Scientist: The target is a DUF397 domain-containing protein from Streptosporangiaceae: MVSQPSFHNALWEQSCTGGDCVEVAFRDGWVGLRDSKAGDDSPVLIFNHEEWDGFVTAIKSGQFDRPPL

The starting design is an 87-residue minibinder: SNSIRMAARIFINKLRQFEGMPTGQKAINALKAVRNAPSKKTLDKVDNLIDEIEDAIDNADSPNEKEDLELIKIMLIFFALQAKKAM

Co-folded model of the target and the binder:
């Protein structure tokens, strides 16, 4: 059983539409999304690497590609 | 486009953890509408739901309900951001 990581002190990248902002961070092969307004008080939505890679490939934007190893 | 349809499918699957909530079911249905017919009209329904969820968060009495609504909101905002860039 694989445990989800803590995103404490993660490096967050912000993306916004119409004043609503979401932040994205990468840790240990997992991806976290949070509400920018709440920052560290926001719950973190977790994607595993397969979910994220499928999504990133689907949108083909490149903005949130995982960093190279 | 096909990229928006694929993204919607991935987020629908992610939203299933909230399908027991009325708001979770509304989010799933909004993304199904985008998946079936990606357009400004179906994406506007997602934006309208985001606004509805913000009001629901302000009015929720339970910390657990607020947290779940926040997670649904985060997912919808991120989907909308990426779908609009892809259009």
């Amino acid at each position: 059983m694989v445990s989800q990581p803590s995103f404490h002190n993660a490096l967050w990248e912000q993306s916004c539409t119409g004043g609503d902002c979401v932040e994205v961070a990468f840790r240990d092969g997992w991806v976290g999304l949070r509400d920018s307004k709440a920052g560290d008080d926001s719950p973190v939505l977790i994607f595993n690497h397969e979910e994220w890679d499928g999504f990133v490939t689907a949108i083909k934007s490149g903005q949130f590609d995982r960093p190279p190893l | 486009s096909n990229s928006i349809r694929m993204a919607a499918r991935i987020f629908i699957n992610k939203l299933r953890q909230f399908e027991g909530m009325p708001t979770g079911q509304k989010a799933i249905n909004a993304l199904k509408a985008v998946r079936n017919a990606p357009s400004k009209k179906t994406l506007d329904k997602v934006d309208n739901l985001i606004d509805e969820i913000e009001d629901a968060i302000d009015n929720a009495d339970s910390p657990n309900e607020k947290e779940d609504l926040e997670l649904i909101k985060i997912m919808l905002i991120f989907f909308a951001l990426q779908a609009k860039k892809a259009m």

Where do they meet?

Colleague: Binder helices 1 and 4 cover a hydrophobic patch that includes target Val22, Leu33, Leu45, Phe47, Phe55 and Phe64, bordered by the target's acidic Asp20, Asp35 and Glu51. All structures and binding changes here are computational predictions rather than observations.

Scientist: What does mutating binder Glu70 to Tyr do?

Colleague: Glu70 rests on target Pro43, near the like-charged Asp35. Predicted binding is essentially unchanged, so the start remains our baseline. Tyr70 touches target Asp35, Ala38 and Pro43, but binder Phe78 loses target Val24, perhaps offsetting any gain.

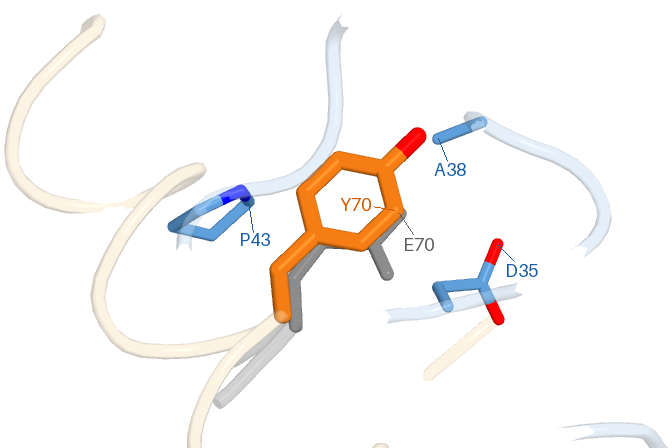
Glu70 to Tyr, with the old side chain gray, the new one orange, and target Asp35, Ala38 and Pro43 blue. The close-ups each come from a single predicted structure, whose polar contacts are dashed; a bond that most other predictions lack is treated as absent in the text.

Scientist: And Ser3 to Gln, in helix 1?

Colleague: Ser3 only grazes target Ala58 and Ile59. The mutant ties by the score and is set aside. Gln3 settles against Ala58, apparently adding little.

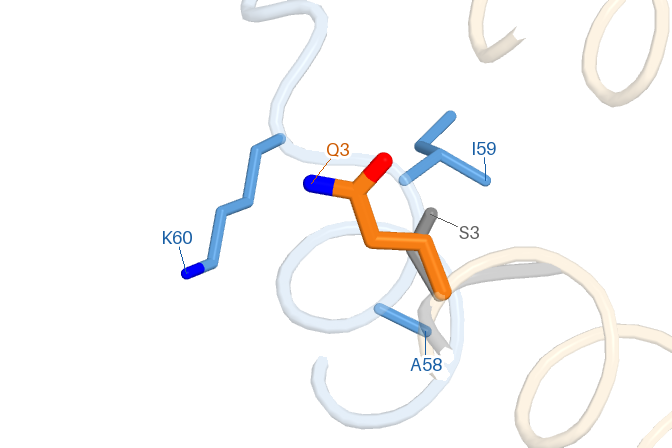
Ser3 to Gln, beside target Ala58, Ile59 and Lys60.

Scientist: What about Lys14 to Tyr with Leu71 to Ile?

Colleague: Lys14 touches target Phe47, hydrogen-bonds to the Ile46 backbone and forms a salt bridge with Glu51; Leu71 lies against target Pro43 and Leu45. This mutant is predicted to bind worse. It has no reliable pose, and either losing the charge or reshaping the leucine could be responsible.

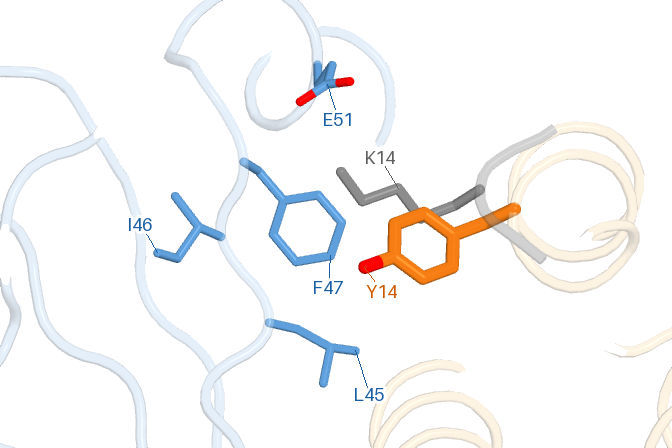
Lys14 to Tyr, beside target Leu45, Ile46, Phe47 and Glu51.

Scientist: Ala7 to Val with Leu71 to Ala?

Colleague: Ala7 touches target Phe55, and Leu71 covers target Pro43 and Leu45. The mutant is expected to be a much weaker binder. Its placement is uncertain; crowding at position 7 and a cavity at 71 are both plausible.

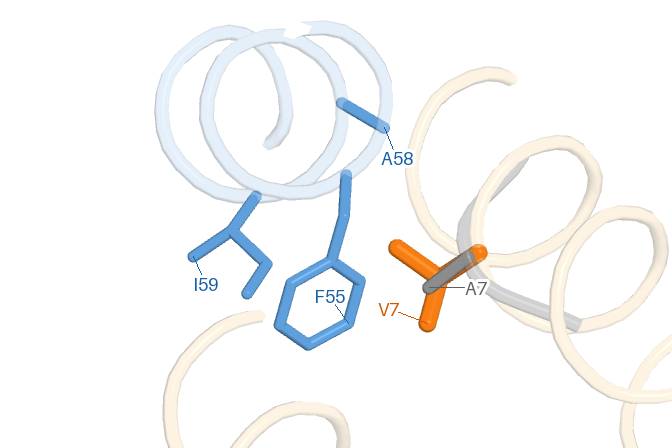
Ala7 to Val, near target Phe55, Ala58 and Ile59.

Scientist: How does Phe78 to Glu fare?

Colleague: Phe78 reaches from helix 4 among target Val22, Val24, Leu33, Trp52, Phe55 and Phe64. The mutation is expected to reduce affinity sharply. No dependable pose emerges, probably because burying a charge among hydrophobic side chains is costly.

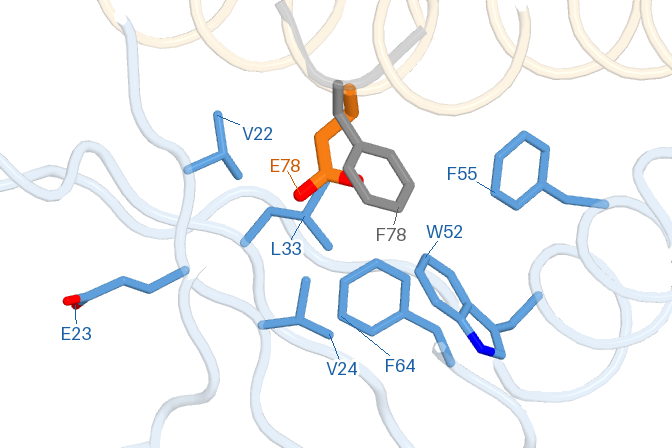
Phe78 to Glu, overlaid on the earlier design's pose, among target Val22, Leu33, Trp52, Phe55 and Phe64.

Scientist: And Leu71 to Val alone?

Colleague: That shortens the side chain on target Pro43 and Leu45. The mutant is inferior by the score and cannot be placed confidently. Leucine's reach and shape may matter, consistent with both paired mutants that replace it.

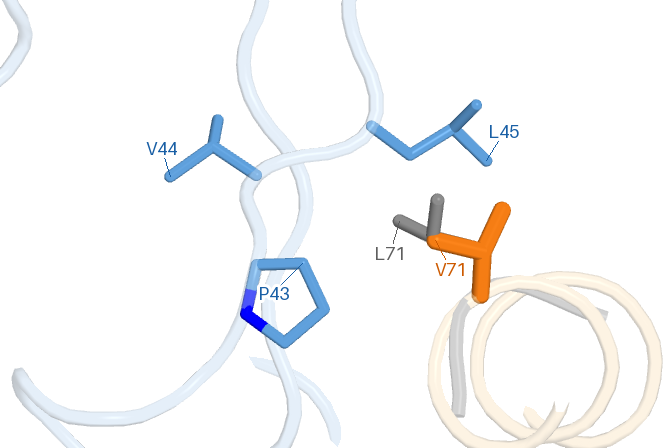
Leu71 to Val, beside target Pro43, Val44 and Leu45.

Scientist: Leu81 to Ile, further along helix 4?

Colleague: Leu81 lies along a target strand at Ser15, Cys16 and Thr17. The mutant is predicted to bind better and becomes the baseline. Ile81 touches the same residues, so the contacts leave the gain unexplained.

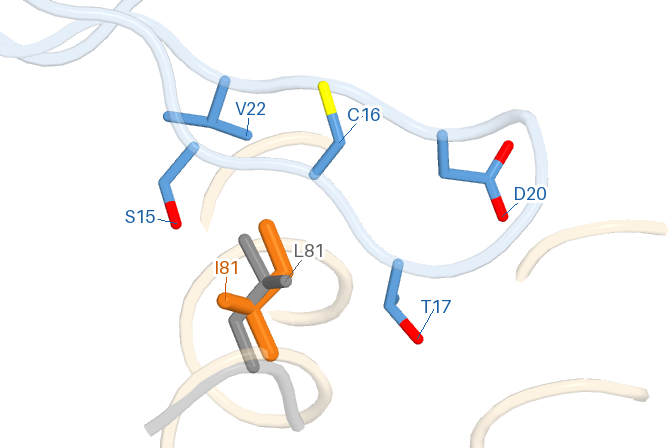
Leu81 to Ile, against target Ser15, Cys16 and Thr17.

Scientist: What happens with Lys85 to His?

Colleague: Lys85 hydrogen-bonds to target Ser15 and Gln63. Expected affinity is about the same, and lysine stays. His85 makes no lasting contact, while binder Ile10 and Phe78 lose target Gly54 and Val24, respectively. Those hydrogen bonds seem dispensable.

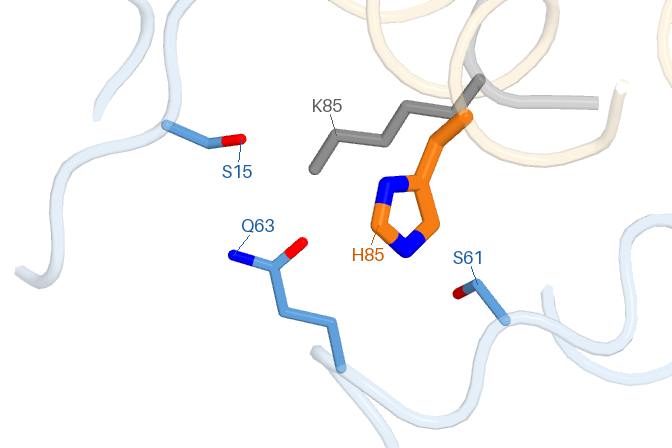
Lys85 to His, near target Ser15, Ser61 and Gln63.

Scientist: Ile81 to Val?

Colleague: Ile81 covers target Ser15, Cys16 and Thr17. The mutant is level by the score, so isoleucine remains. Val81 keeps those partners, suggesting a shorter side chain suffices.

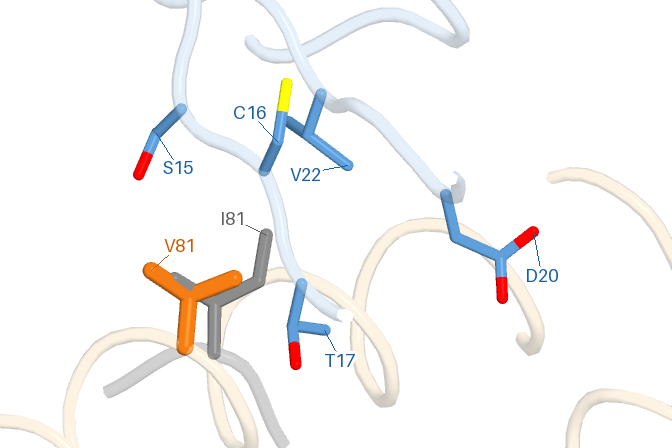
Ile81 to Val, against target Ser15, Cys16 and Thr17.

Scientist: And Ile81 to Phe, against that same strand?

Colleague: Predicted binding hardly moves, and the baseline holds. Phe81 keeps target Ser15 and Cys16 but not Thr17. Since a ring is tolerated, the branching shared by isoleucine and valine seems unnecessary.

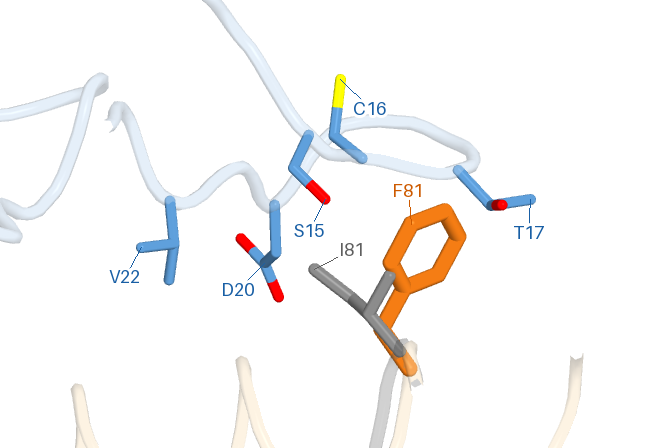
Ile81 to Phe, near target Ser15, Cys16 and Thr17.

Scientist: What about Phe11 to Met with Glu54 to Lys?

Colleague: Phe11 touches target Phe47 and Phe55, while Glu54, on helix 3, sits near the like-charged target Asp20. The modelled interface improves greatly, and both mutations enter the baseline. Met11 keeps the same partners, and Lys54 forms a salt bridge with Asp20. Binder Ala7 and Ala86 gain target Ile59, and binder Phe79 gains target Phe55. Turning repulsion into attraction probably helps, though neither mutation is isolated.

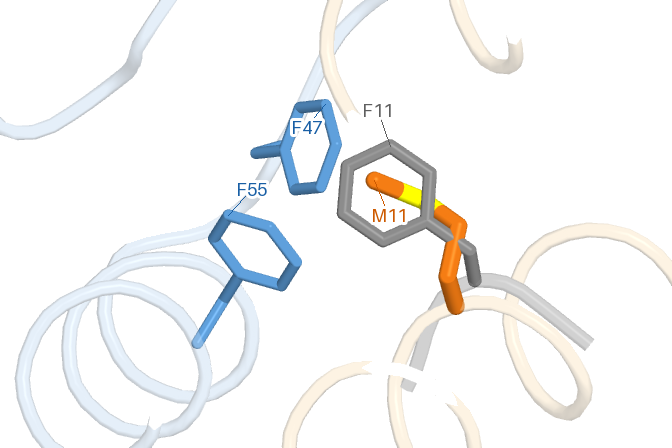
Phe11 to Met, beside target Phe47 and Phe55.

Scientist: Lys54 to Gln with Lys73 to Asp?

Colleague: These lysines form salt bridges with target Asp20 and Asp35, respectively. The mutant is expected to be a weaker binder. Gln54 hydrogen-bonds to Asp20, and Asp73 puts negative charge beside Asp35. Poorer charge matching is the likely cause, with each mutation's share unknown.

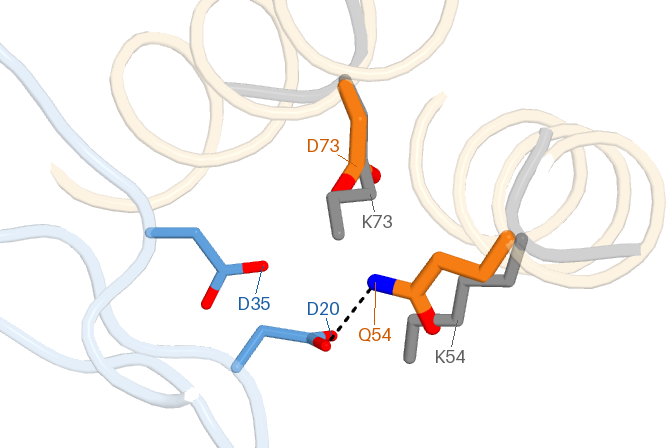
Lys54 to Gln and Lys73 to Asp, with target Asp20 and Asp35.

Scientist: Met11 back to Phe, with Ile77 to Tyr?

Colleague: Met11 contacts target Phe47 and Phe55; Ile77 contacts target Asp20 and Val22. The modelled interface deteriorates severely. Phe11 keeps both partners, Tyr77 retains only Val22, and binder Ala7 and Phe79 lose their recently gained contacts. The added rings may shift the fit, but neither can be blamed alone.

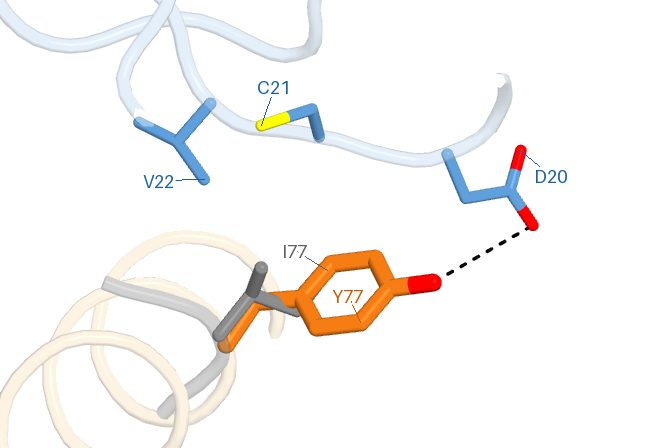
Ile77 to Tyr, near target Asp20, Cys21 and Val22.

Scientist: How about Phe79 to Leu with Ile81 to Met?

Colleague: Phe79 meets target Phe55, and Ile81 covers target Ser15 through Thr17. The mutant is predicted to bind far worse. Both replacements keep those partners and Met81 adds target Val22, while binder Ala86 loses target Ile59. These contacts do not explain so large a drop.

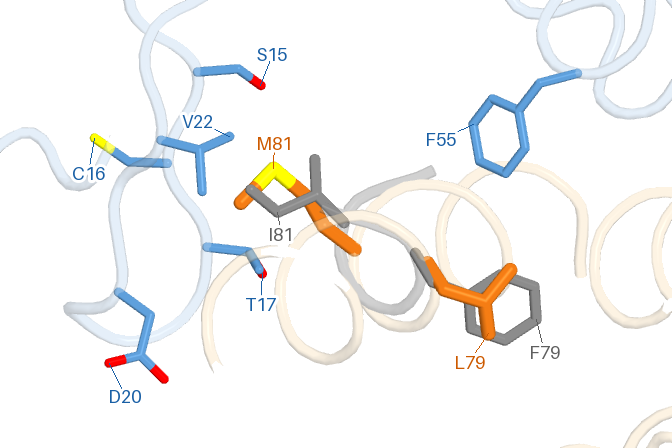
Ile81 to Met and Phe79 to Leu, with target Ser15, Cys16, Thr17, Val22 and Phe55.

Scientist: Ala7 to Leu?

Colleague: Ala7 now touches target Phe55 and Ile59. The mutation is expected to reduce affinity. Leu7 trades Ile59 for target Ala58, and binder Phe79, Lys85 and Ala86 lose contacts. Extra bulk may wedge the surfaces apart, which would also fit the earlier mutant containing Val7.

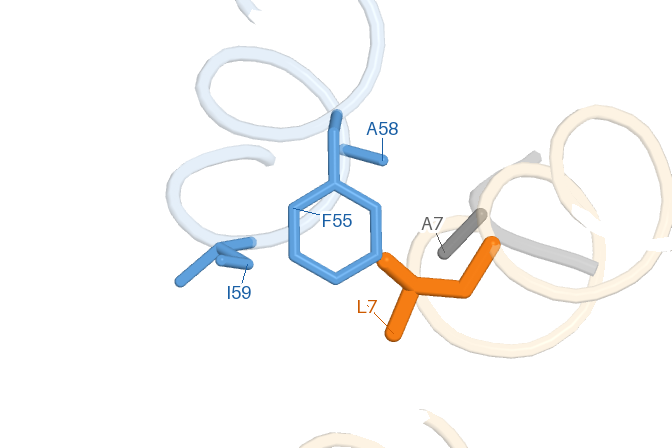
Ala7 to Leu, near target Phe55, Ala58 and Ile59.

Scientist: And Ser3 to Thr?

Colleague: Ser3 lies just within reach of target Ala58 and Ile59. The mutant is inferior by the score. Thr3 rests on Ala58, but so does glutamine without penalty, so that contact is no explanation.

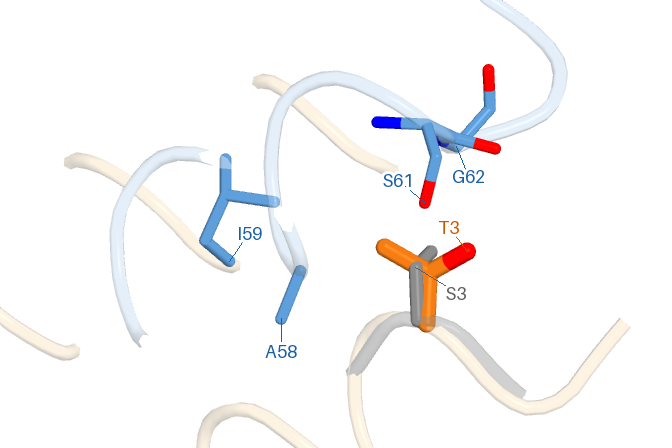
Ser3 to Thr, near target Ala58, Ile59, Ser61 and Gly62.

Scientist: Ile77 to Val with Phe78 to Ser?

Colleague: Ile77 touches target Asp20 and Val22, and Phe78 fills the target's hydrophobic pocket. The mutant is expected to be a far weaker binder. Val77 keeps its partners, whereas Ser78 merely brushes target Val22, Leu33 and Phe55. An emptied pocket is plausible, given Phe78 to Glu, though Val77 may contribute.

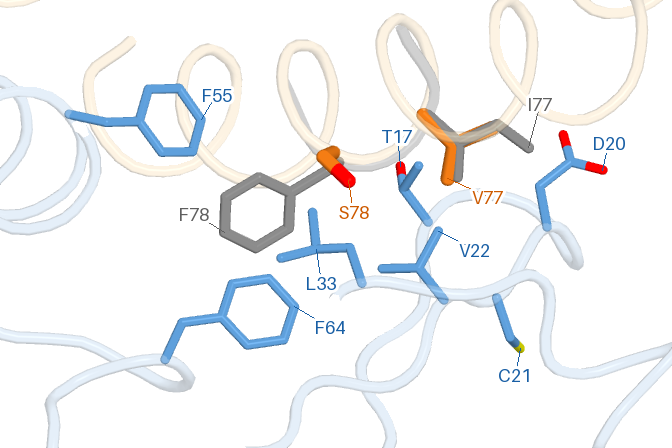
Phe78 to Ser and Ile77 to Val, with target Asp20, Val22, Leu33, Phe55 and Phe64.

Scientist: What does Glu70 to Tyr do on this baseline?

Colleague: Glu70 still touches target Pro43 but is no longer close to Asp35. Here the mutant is predicted to bind worse. Tyr70 again meets target Asp35, Ala38 and Pro43, while binder Lys85 loses its bond to target Ser15. Perhaps tyrosine now has no repulsion to relieve.

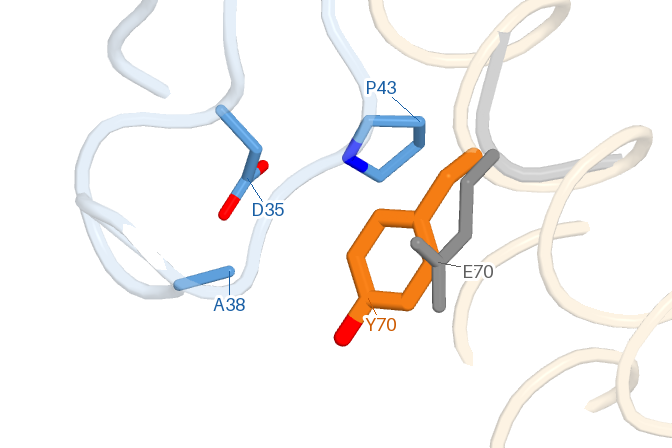
Glu70 to Tyr, beside target Asp35, Ala38 and Pro43.

Scientist: And Met75 to Ala?

Colleague: Met75, in helix 4, leans on target Leu45. The mutation is expected to enhance affinity and is kept. Ala75 scarcely reaches Leu45, and binder Ile74 loses it too, but binder Leu71, Ile74 and Phe78 gain target Val44, Val22 and Val24, respectively. Removing bulk may let the helix seat more closely.

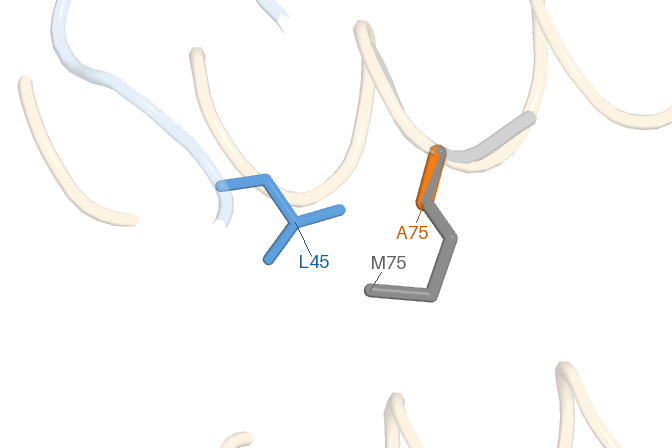
Met75 to Ala, beside target Leu45.

Scientist: Which design is best overall?

Colleague: The one carrying Phe11 to Met, Glu54 to Lys, Met75 to Ala and Leu81 to Ile. It has a confidently modelled interface and is predicted to bind far better than the start: SNSIRMAARIMINKLRQFEGMPTGQKAINALKAVRNAPSKKTLDKVDNLIDEIKDAIDNADSPNEKEDLELIKIALIFFAIQAKKAM

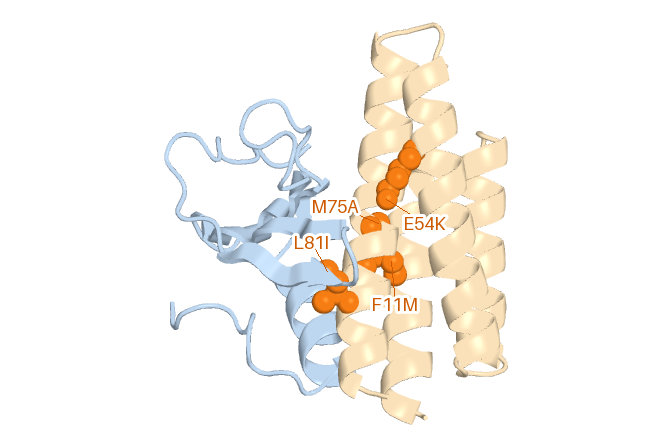
The final complex, with the target pale blue, the binder pale orange, and side chains that differ from the start as orange spheres.

Scientist: So what does this target want from a binder?

Colleague: The predictions favor a hydrophobic face on helix 4, with Phe78 in the pocket, Leu71 over target Pro43 through Leu45, and Ile74 and Ile77 alongside. Binder position 81 does better with isoleucine than leucine, and tolerates valine or phenylalanine. Small alanines suit positions 7 and 75, while Met11, favored together with Lys54, covers target Phe47 and Phe55.

Around that core, they favor binder Lys14, Lys54 and Lys73 facing target Glu51, Asp20 and Asp35, respectively, although that evidence comes from paired mutations. They argue against acids facing those target residues and, on the binder, against polar side chains at 78, shortening Leu71, bulk at 7, threonine at 3 and tyrosine at 70, even where a replacement adds contacts.